# Review of a Three-Helix Minibinder Against a Clostridium Se/S Carrier-Like Domain

The target is a putative Se/S carrier protein-like domain from Clostridium. Its chosen site poses a mixed chemical problem. Y15, M19, L20, Y22 and M26 offer a greasy, partly aromatic helical surface, and F34 extends it from a neighboring strand. Around them lie polar and charged groups: S16, N23, E27, and the lysines K28, K30 and K31 near a loop. A binder must cover the greasy part without leaving the polar part poorly matched.

Target sequence: MKKSSGEYLMVFPCYSKAMLIYNKLMEKGCKVNFISTPCEITLGCSYSIRFNEENFEIVKSELKINNIKAKSVYKIVLQDNKEAYQLIKG

The starting design is an 87-residue minibinder that meets the site with its helices 1 and 3.

Starting binder sequence: NERRLRRRIDSLFKQSRELASILNDGKVPKEKLDKYLRKINKLFKELKKAEKEAKKLGSEELLEMVRLVIEFVRIVRRYWERAKANN

This is the structural model for those sequences.
Amino acid sequence: MKKSSGEYLMVFPCYSKAMLIYNKLMEKGCKVNFISTPCEITLGCSYSIRFNEENFEIVKSELKINNIKAKSVYKIVLQDNKEAYQLIKG
Amino acid sequence: NERRLRRRIDSLFKQSRELASILNDGKVPKEKLDKYLRKINKLFKELKKAEKEAKKLGSEELLEMVRLVIEFVRIVRRYWERAKANN
Repeated sequence: MKKSSGEYLMVFPCYSKAMLIYNKLMEKGCKVNFISTPCEITLGCSYSIRFNEENFEIVKSELKINNIKAKSVYKIVLQDNKEAYQLIKG
Repeated sequence: NERRLRRRIDSLFKQSRELASILNDGKVPKEKLDKYLRKINKLFKELKKAEKEAKKLGSEELLEMVRLVIEFVRIVRRYWERAKANN
């Protein structure tokens, strides 16, 4: 049975767009993580930002302000005590 | 060359994220704060060298990357300076 972890993962088309958003969020004191996109999501090298749902609206706002679109958005769920990714947008 | 510079920028970014992680753990002894600030300042110097190399190569991509890492290190340094001031 899948349970929500309360966290989201946004995948970006390139390194610098992911970094720009990450830097903006860090400047505002938002707790976000910059990570390599999990292999189960993509076979290529890409980068993602992981954050708690409490920050979702702030992240969405920063994307709009900077005219950046995420390639895809996932909800992080727990399946059999392991993290799994549920596509929300993409 | 561009490939070597890219790997160096990525390595410096990784090191700066590690320093941010150490502060977030909240277990830094007061006597080590100056040591970590010196490490951050050293990272800043290395990034300025990488920025000059990116300009010399004429690579707009690498220049954008290194400038974003510089901005991140500036943010991390601000957090560490705040941590020192609160002690």

All structures and outcomes here are computed; no measured affinity supports any of them, so every verdict is a prediction.

## E71T

E71, on binder helix 3, sat close to the target's E27, a pairing of like charges. The substitution was E71T, which removes the binder's charge. E71T was expected to leave the complex with the target unchanged, so the starting design remained the incumbent. T71 made only light contact with target N23, and binder D10 lost its hydrogen bond to Y15. Relief of the repulsion may have been too small to matter, or offset by that loss.

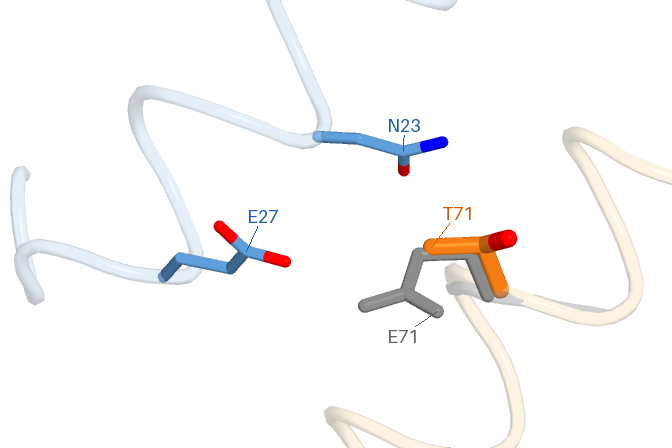
Close-up of E71T with target residues N23 and E27; the old side chain is gray, the new one orange and the target's residues blue. Each close-up shows one of several predicted models, with close polar atoms joined by dashes; the text counts only contacts that most of the models share.

## L68A

L68, on helix 3, packed against target S16, M19 and L20, while its backbone hydrogen-bonded to N23. L68A trims the side chain to a single methyl group. The candidate was predicted to bind less tightly than the incumbent, which stayed in place. The model gave no reliable placement for A68 at the interface. Loss of greasy bulk over M19 and L20 is the likely reason.

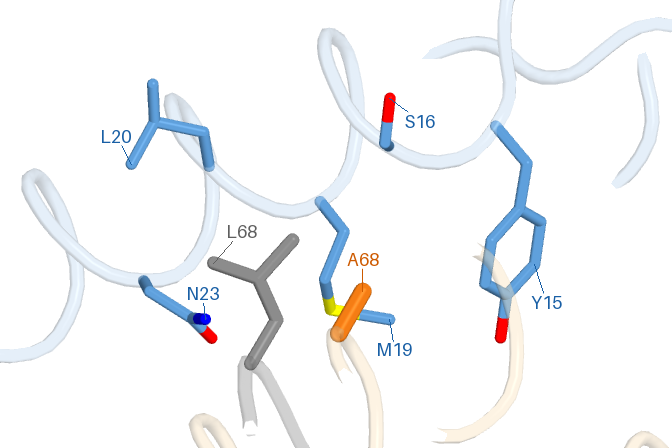
Close-up of L68A with target residues Y15, S16, M19, L20 and N23.

## F13I

F13, on helix 1, lay against target Y15, M19, Y22 and F34. F13I keeps the position greasy but removes the aromatic ring. Under F13I, predicted affinity for the target went down, and the incumbent was retained. No dependable bound arrangement emerged from which to read new contacts. Isoleucine is smaller and not aromatic, so it probably covers this ring-rich surface less well.

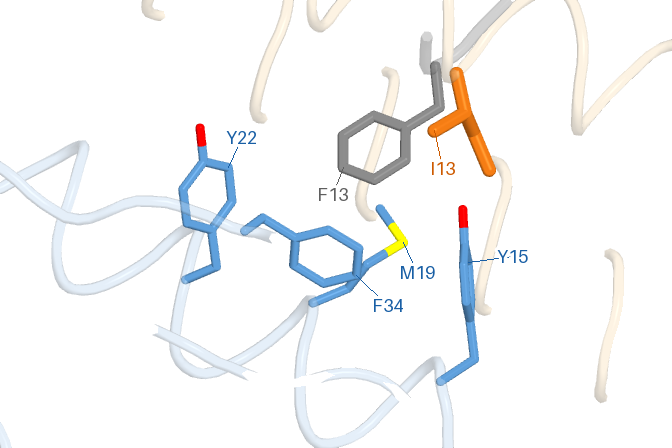
Close-up of F13I, laid onto the earlier design's pose, with target residues Y15, M19, Y22 and F34.

## V69Y + I75H

Both positions are on helix 3. V69 packed on target M19, and I75 on N23, M26 and E27. The candidate combined V69Y, a much larger aromatic residue, with I75H, a more polar ring. The pair was expected to weaken the complex with the target, and the incumbent stayed. Neither new side chain could be placed with confidence. Excess bulk at 69 or added polarity at 75 could be responsible; this candidate cannot separate them.

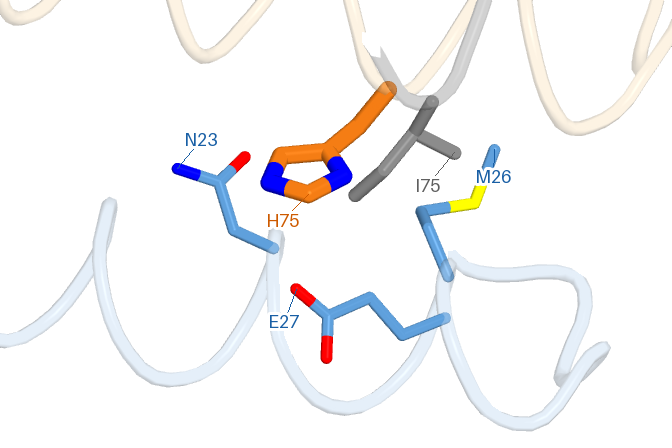
Close-up of I75H with target residues N23, M26 and E27.

## E71A

This substitution returned to E71, still facing the like charge of target E27. E71A removes the charge and most of the side chain. The candidate was predicted to be on par with the incumbent, which did not change. A71 had no lasting contact with the target. As with threonine, removing the negative charge brought no predicted gain, so the repulsion seems to cost little here.

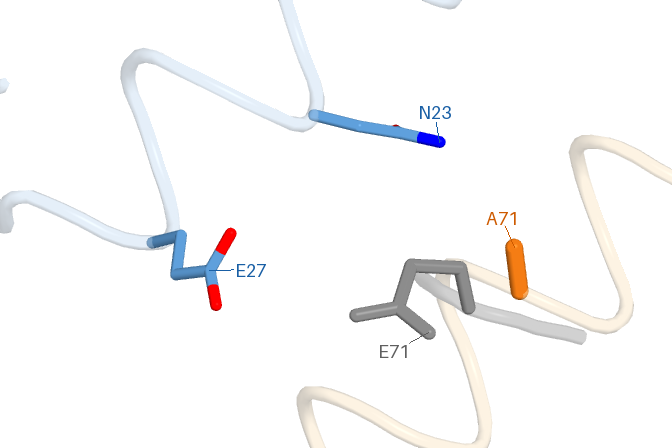
Close-up of E71A with target residues N23 and E27.

## R17Q

R17, on helix 1, packed on target F34. R17Q replaces a long, positively charged side chain with a shorter, neutral polar one. Under R17Q, predicted affinity went up by a large margin, and the design carrying Q17 became the incumbent. Q17 itself only grazed Y22 and F34. Elsewhere, F72 added packing on M19 and Y79 a hydrogen bond to the backbone of G29, while D10 lost its bond to Y15, F13 its packing on Y15, and V69 its firm packing on M19. These mixed changes do not explain so large a gain; removing a positive charge from a site with several lysines may have helped.

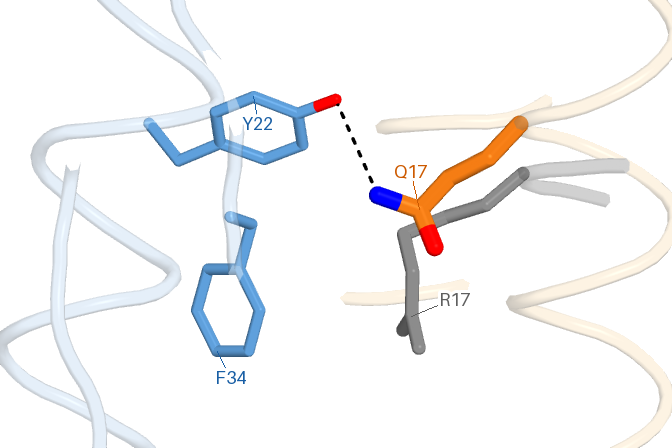
Close-up of R17Q with target residues Y22 and F34.

## S21N

S21, on helix 1, had no steady contact with the target. S21N substitutes a somewhat larger polar side chain. The candidate was expected to leave the complex unchanged, and the Q17 design remained the incumbent. N21 made no steady contact either, although binder E64 gained a hydrogen bond to target S16. The position appears to lie outside the working interface.

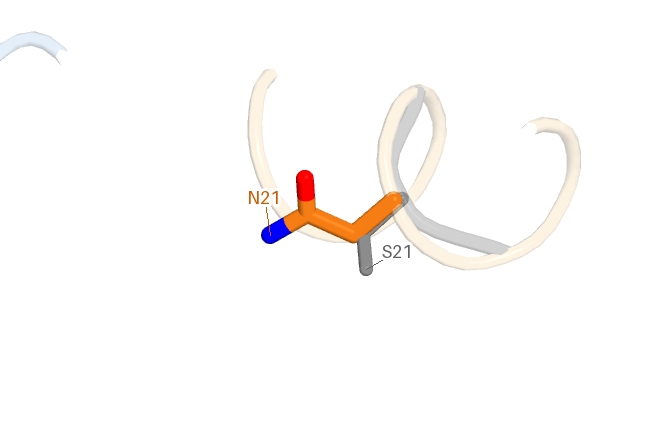
Close-up of S21N, with no target residue close enough to be drawn.

## F13D + V69A

In the incumbent, F13 packed on target M19, Y22 and F34, while V69 lightly touched Y15 and M19. This candidate paired F13D, which puts a negative charge in place of the ring, with V69A, which shortens a small greasy side chain. It was predicted to bind far more loosely than the incumbent, which was kept. The model settled on no trustworthy arrangement for either residue. A charge facing greasy rings is a plausible cause, but the contribution of V69A was not isolated.

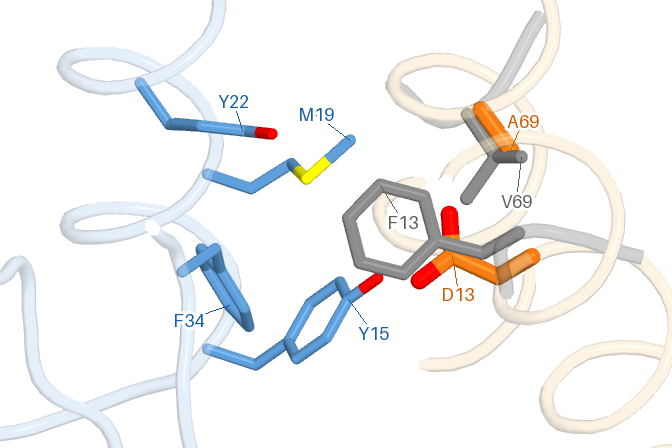
Close-up of F13D and V69A, laid onto the earlier design's pose, with target residues Y15, M19, Y22 and F34.

## I75T

I75, on helix 3, packed on target N23, M26 and E27. I75T swaps it for a smaller, more polar residue. Under this substitution, predicted affinity fell sharply, and the incumbent stayed. T75 kept its packing on E27 but lost N23 and M26. The likely reason is lost greasy coverage, particularly of M26.

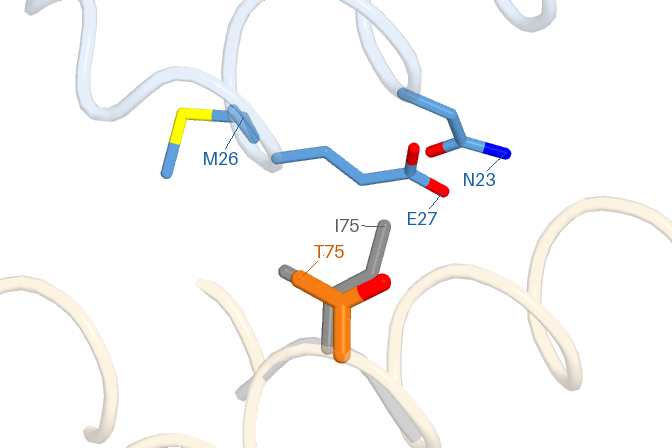
Close-up of I75T with target residues N23, M26 and E27.

## N24Q + F72S

N24, on helix 1, had no steady target contact; F72, on helix 3, packed on target M19, Y22 and M26. N24Q lengthens a polar side chain, while F72S exchanges a large ring for a small hydroxyl group. Together they were expected to strengthen the complex with the target, and both were carried forward alongside Q17. Q24 packed on K31, and S72 hydrogen-bonded to N23. Binder D25 formed a salt bridge with K31, Q17 packed on Y22, and L68 lost L20. Better polar matching may outweigh the lost ring, but the two substitutions cannot be credited separately.

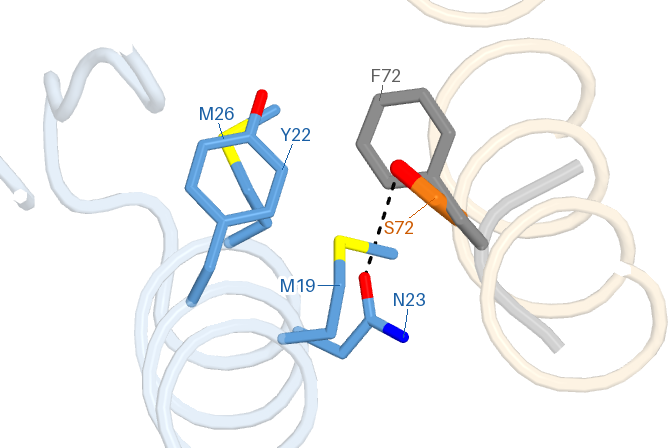
Close-up of F72S with target residues M19, Y22, N23 and M26.

## Q17K

Q17 now packed on target Y22 and F34, and its side chain hydrogen-bonded to the backbone of F34. Q17K restores a positive charge at this position. The candidate was predicted to be looser than the incumbent, which remained unchanged. K17 kept the Y22 packing and the hydrogen bond but lost its packing on F34, and the D25 salt bridge with K31 disappeared. As with the original arginine, a positive charge here seems to suit the lysine-bearing site poorly.

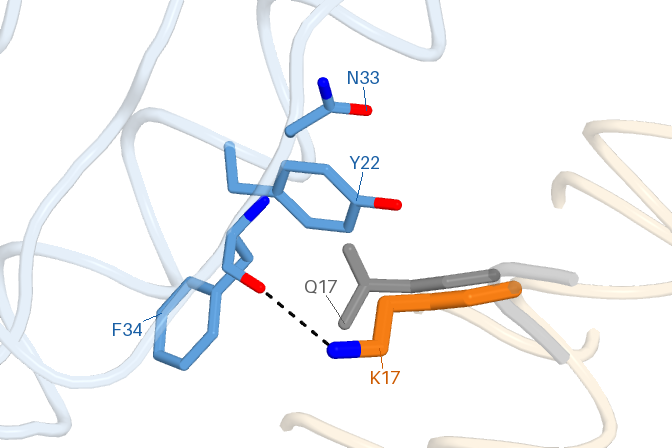
Close-up of Q17K with target residues Y22, N33 and F34.

## Y79F

Y79, on helix 3, used its side chain to hydrogen-bond to the backbone of target M26 and G29. Y79F keeps the ring but removes the hydroxyl. Under Y79F, predicted affinity held steady, and the incumbent stayed. F79 packed on M26 and E27 instead. That greasy contact may have compensated for the missing hydrogen bonds.

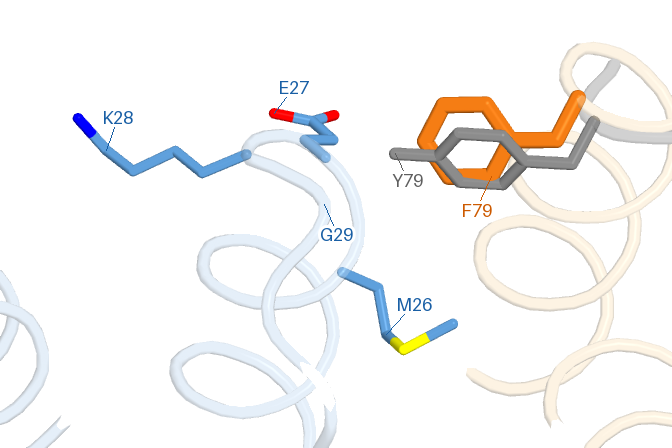
Close-up of Y79F with target residues M26, E27, K28 and G29.

## Y36H

Y36, on helix 2, made no steady contact with the target. Y36H substitutes a smaller, more polar ring. It was expected to leave the complex unchanged, and the incumbent was retained. H36 did not reach the target either, which fits a position away from the interface.

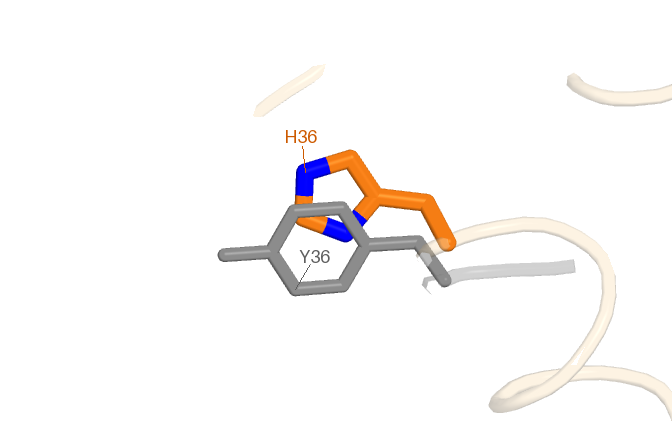
Close-up of Y36H, with no target residue close enough to be drawn.

## M65K

M65, on helix 3, packed on target Y15. M65K replaces a flexible greasy side chain with a long, positively charged one. The candidate was predicted to match the incumbent, which stayed. K65 still packed on Y15; the carbon-rich length of lysine probably preserves enough of that contact.

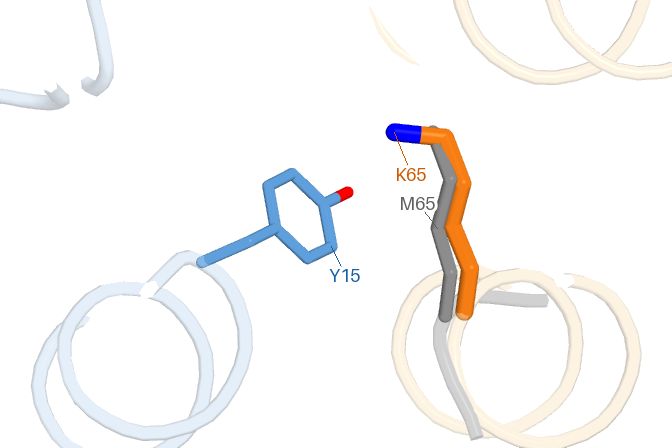
Close-up of M65K with target residue Y15.

## E64V

E64, on helix 3, packed on target S16. E64V trades its charge for a compact greasy side chain. Under E64V, predicted affinity was steady, and the incumbent did not change. V64 touched S16 only lightly, suggesting that this contact contributes little.

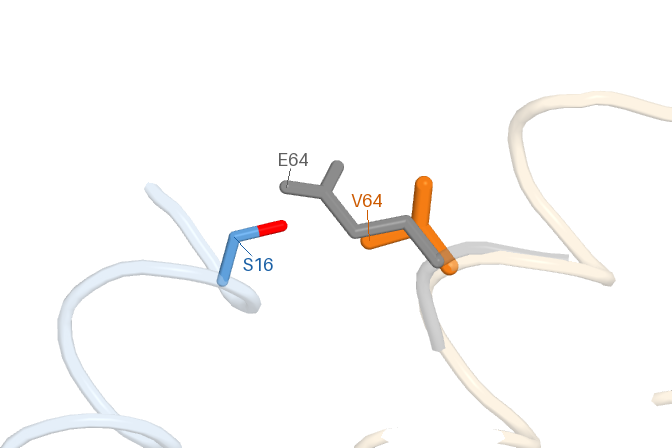
Close-up of E64V with target residue S16.

## A20M

A20, on helix 1, just reached target M26. A20M offers a much longer greasy side chain. It was expected to leave the complex unchanged, and the incumbent stayed. M20 found no steady contact, while Q17 gained a hydrogen bond to Y22 and E64 one to S16. Extra length evidently did not secure a hold on M26.

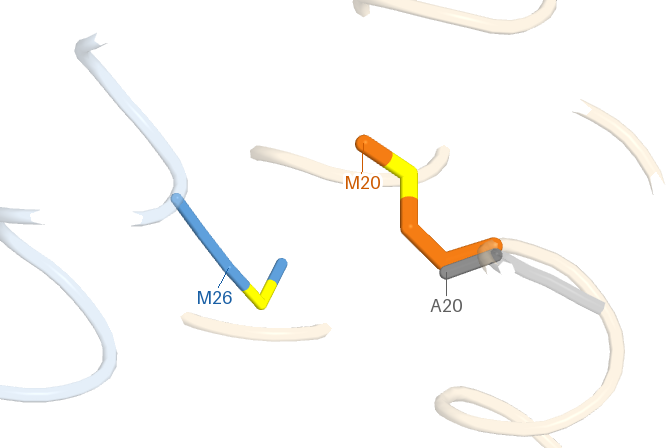
Close-up of A20M with target residue M26.

## K14Y

K14, on helix 1, had no steady target contact. K14Y replaces a positive charge with an aromatic ring. The candidate was predicted to be tighter than the incumbent and took its place, adding Y14 to Q17, Q24 and S72. Y14 packed on F34, and the Q17–Y22 and E64–S16 hydrogen bonds appeared. Since A20M gained the same two bonds without a predicted benefit, the new aromatic contact is the likelier reason.

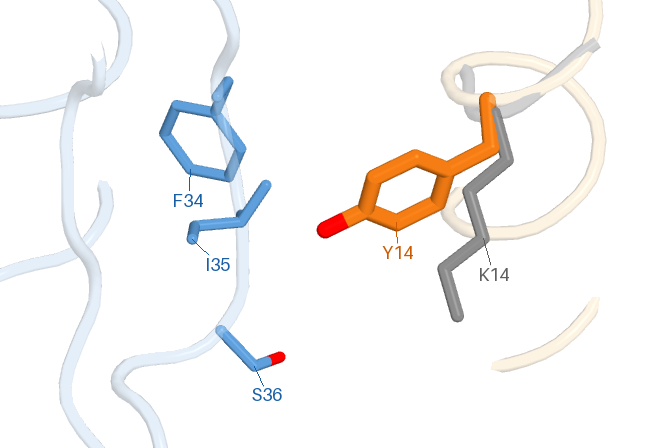
Close-up of K14Y with target residues F34, I35 and S36.

## The final design

The overall best was this last incumbent, carrying K14Y, R17Q, N24Q and F72S. It was predicted to bind far better than the starting design, through a confidently modelled interface.

Final binder sequence: NERRLRRRIDSLFYQSQELASILQDGKVPKEKLDKYLRKINKLFKELKKAEKEAKKLGSEELLEMVRLVIESVRIVRRYWERAKANN

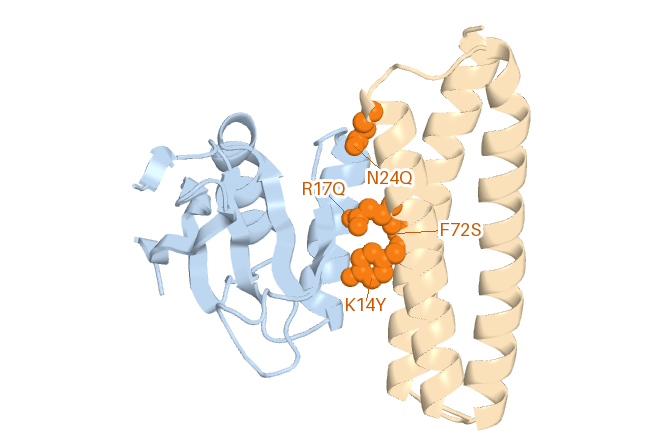
The whole final complex, with the target pale blue, the binder pale orange and the side chains that differ from the start shown as orange spheres.

## What this target wants from a binder

The predictions favor a greasy core built from both contacting helices. On helix 1, position 13 calls for phenylalanine against M19, Y22 and F34; isoleucine fared worse, as did aspartate in a paired change. On helix 3, position 68 favors leucine over alanine, and position 75 favors isoleucine, with threonine much worse. Position 69 remains unresolved because it changed only in pairs.

Around that core, the predictions favor tyrosine at 14, against F34, and neutral, polar glutamine at 17, where both arginine and lysine ranked lower. Glutamine at 24 and serine at 72 are favored as a pair, with contacts to K31 and N23; their separate worth is unknown.

Positions 64, 65, 71 and 79 tolerated the changes tried, even where contacts shifted, and 20, 21 and 36 offered no predicted gain. The main things to avoid are shrinking or polarizing the greasy core and placing a positive charge at 17.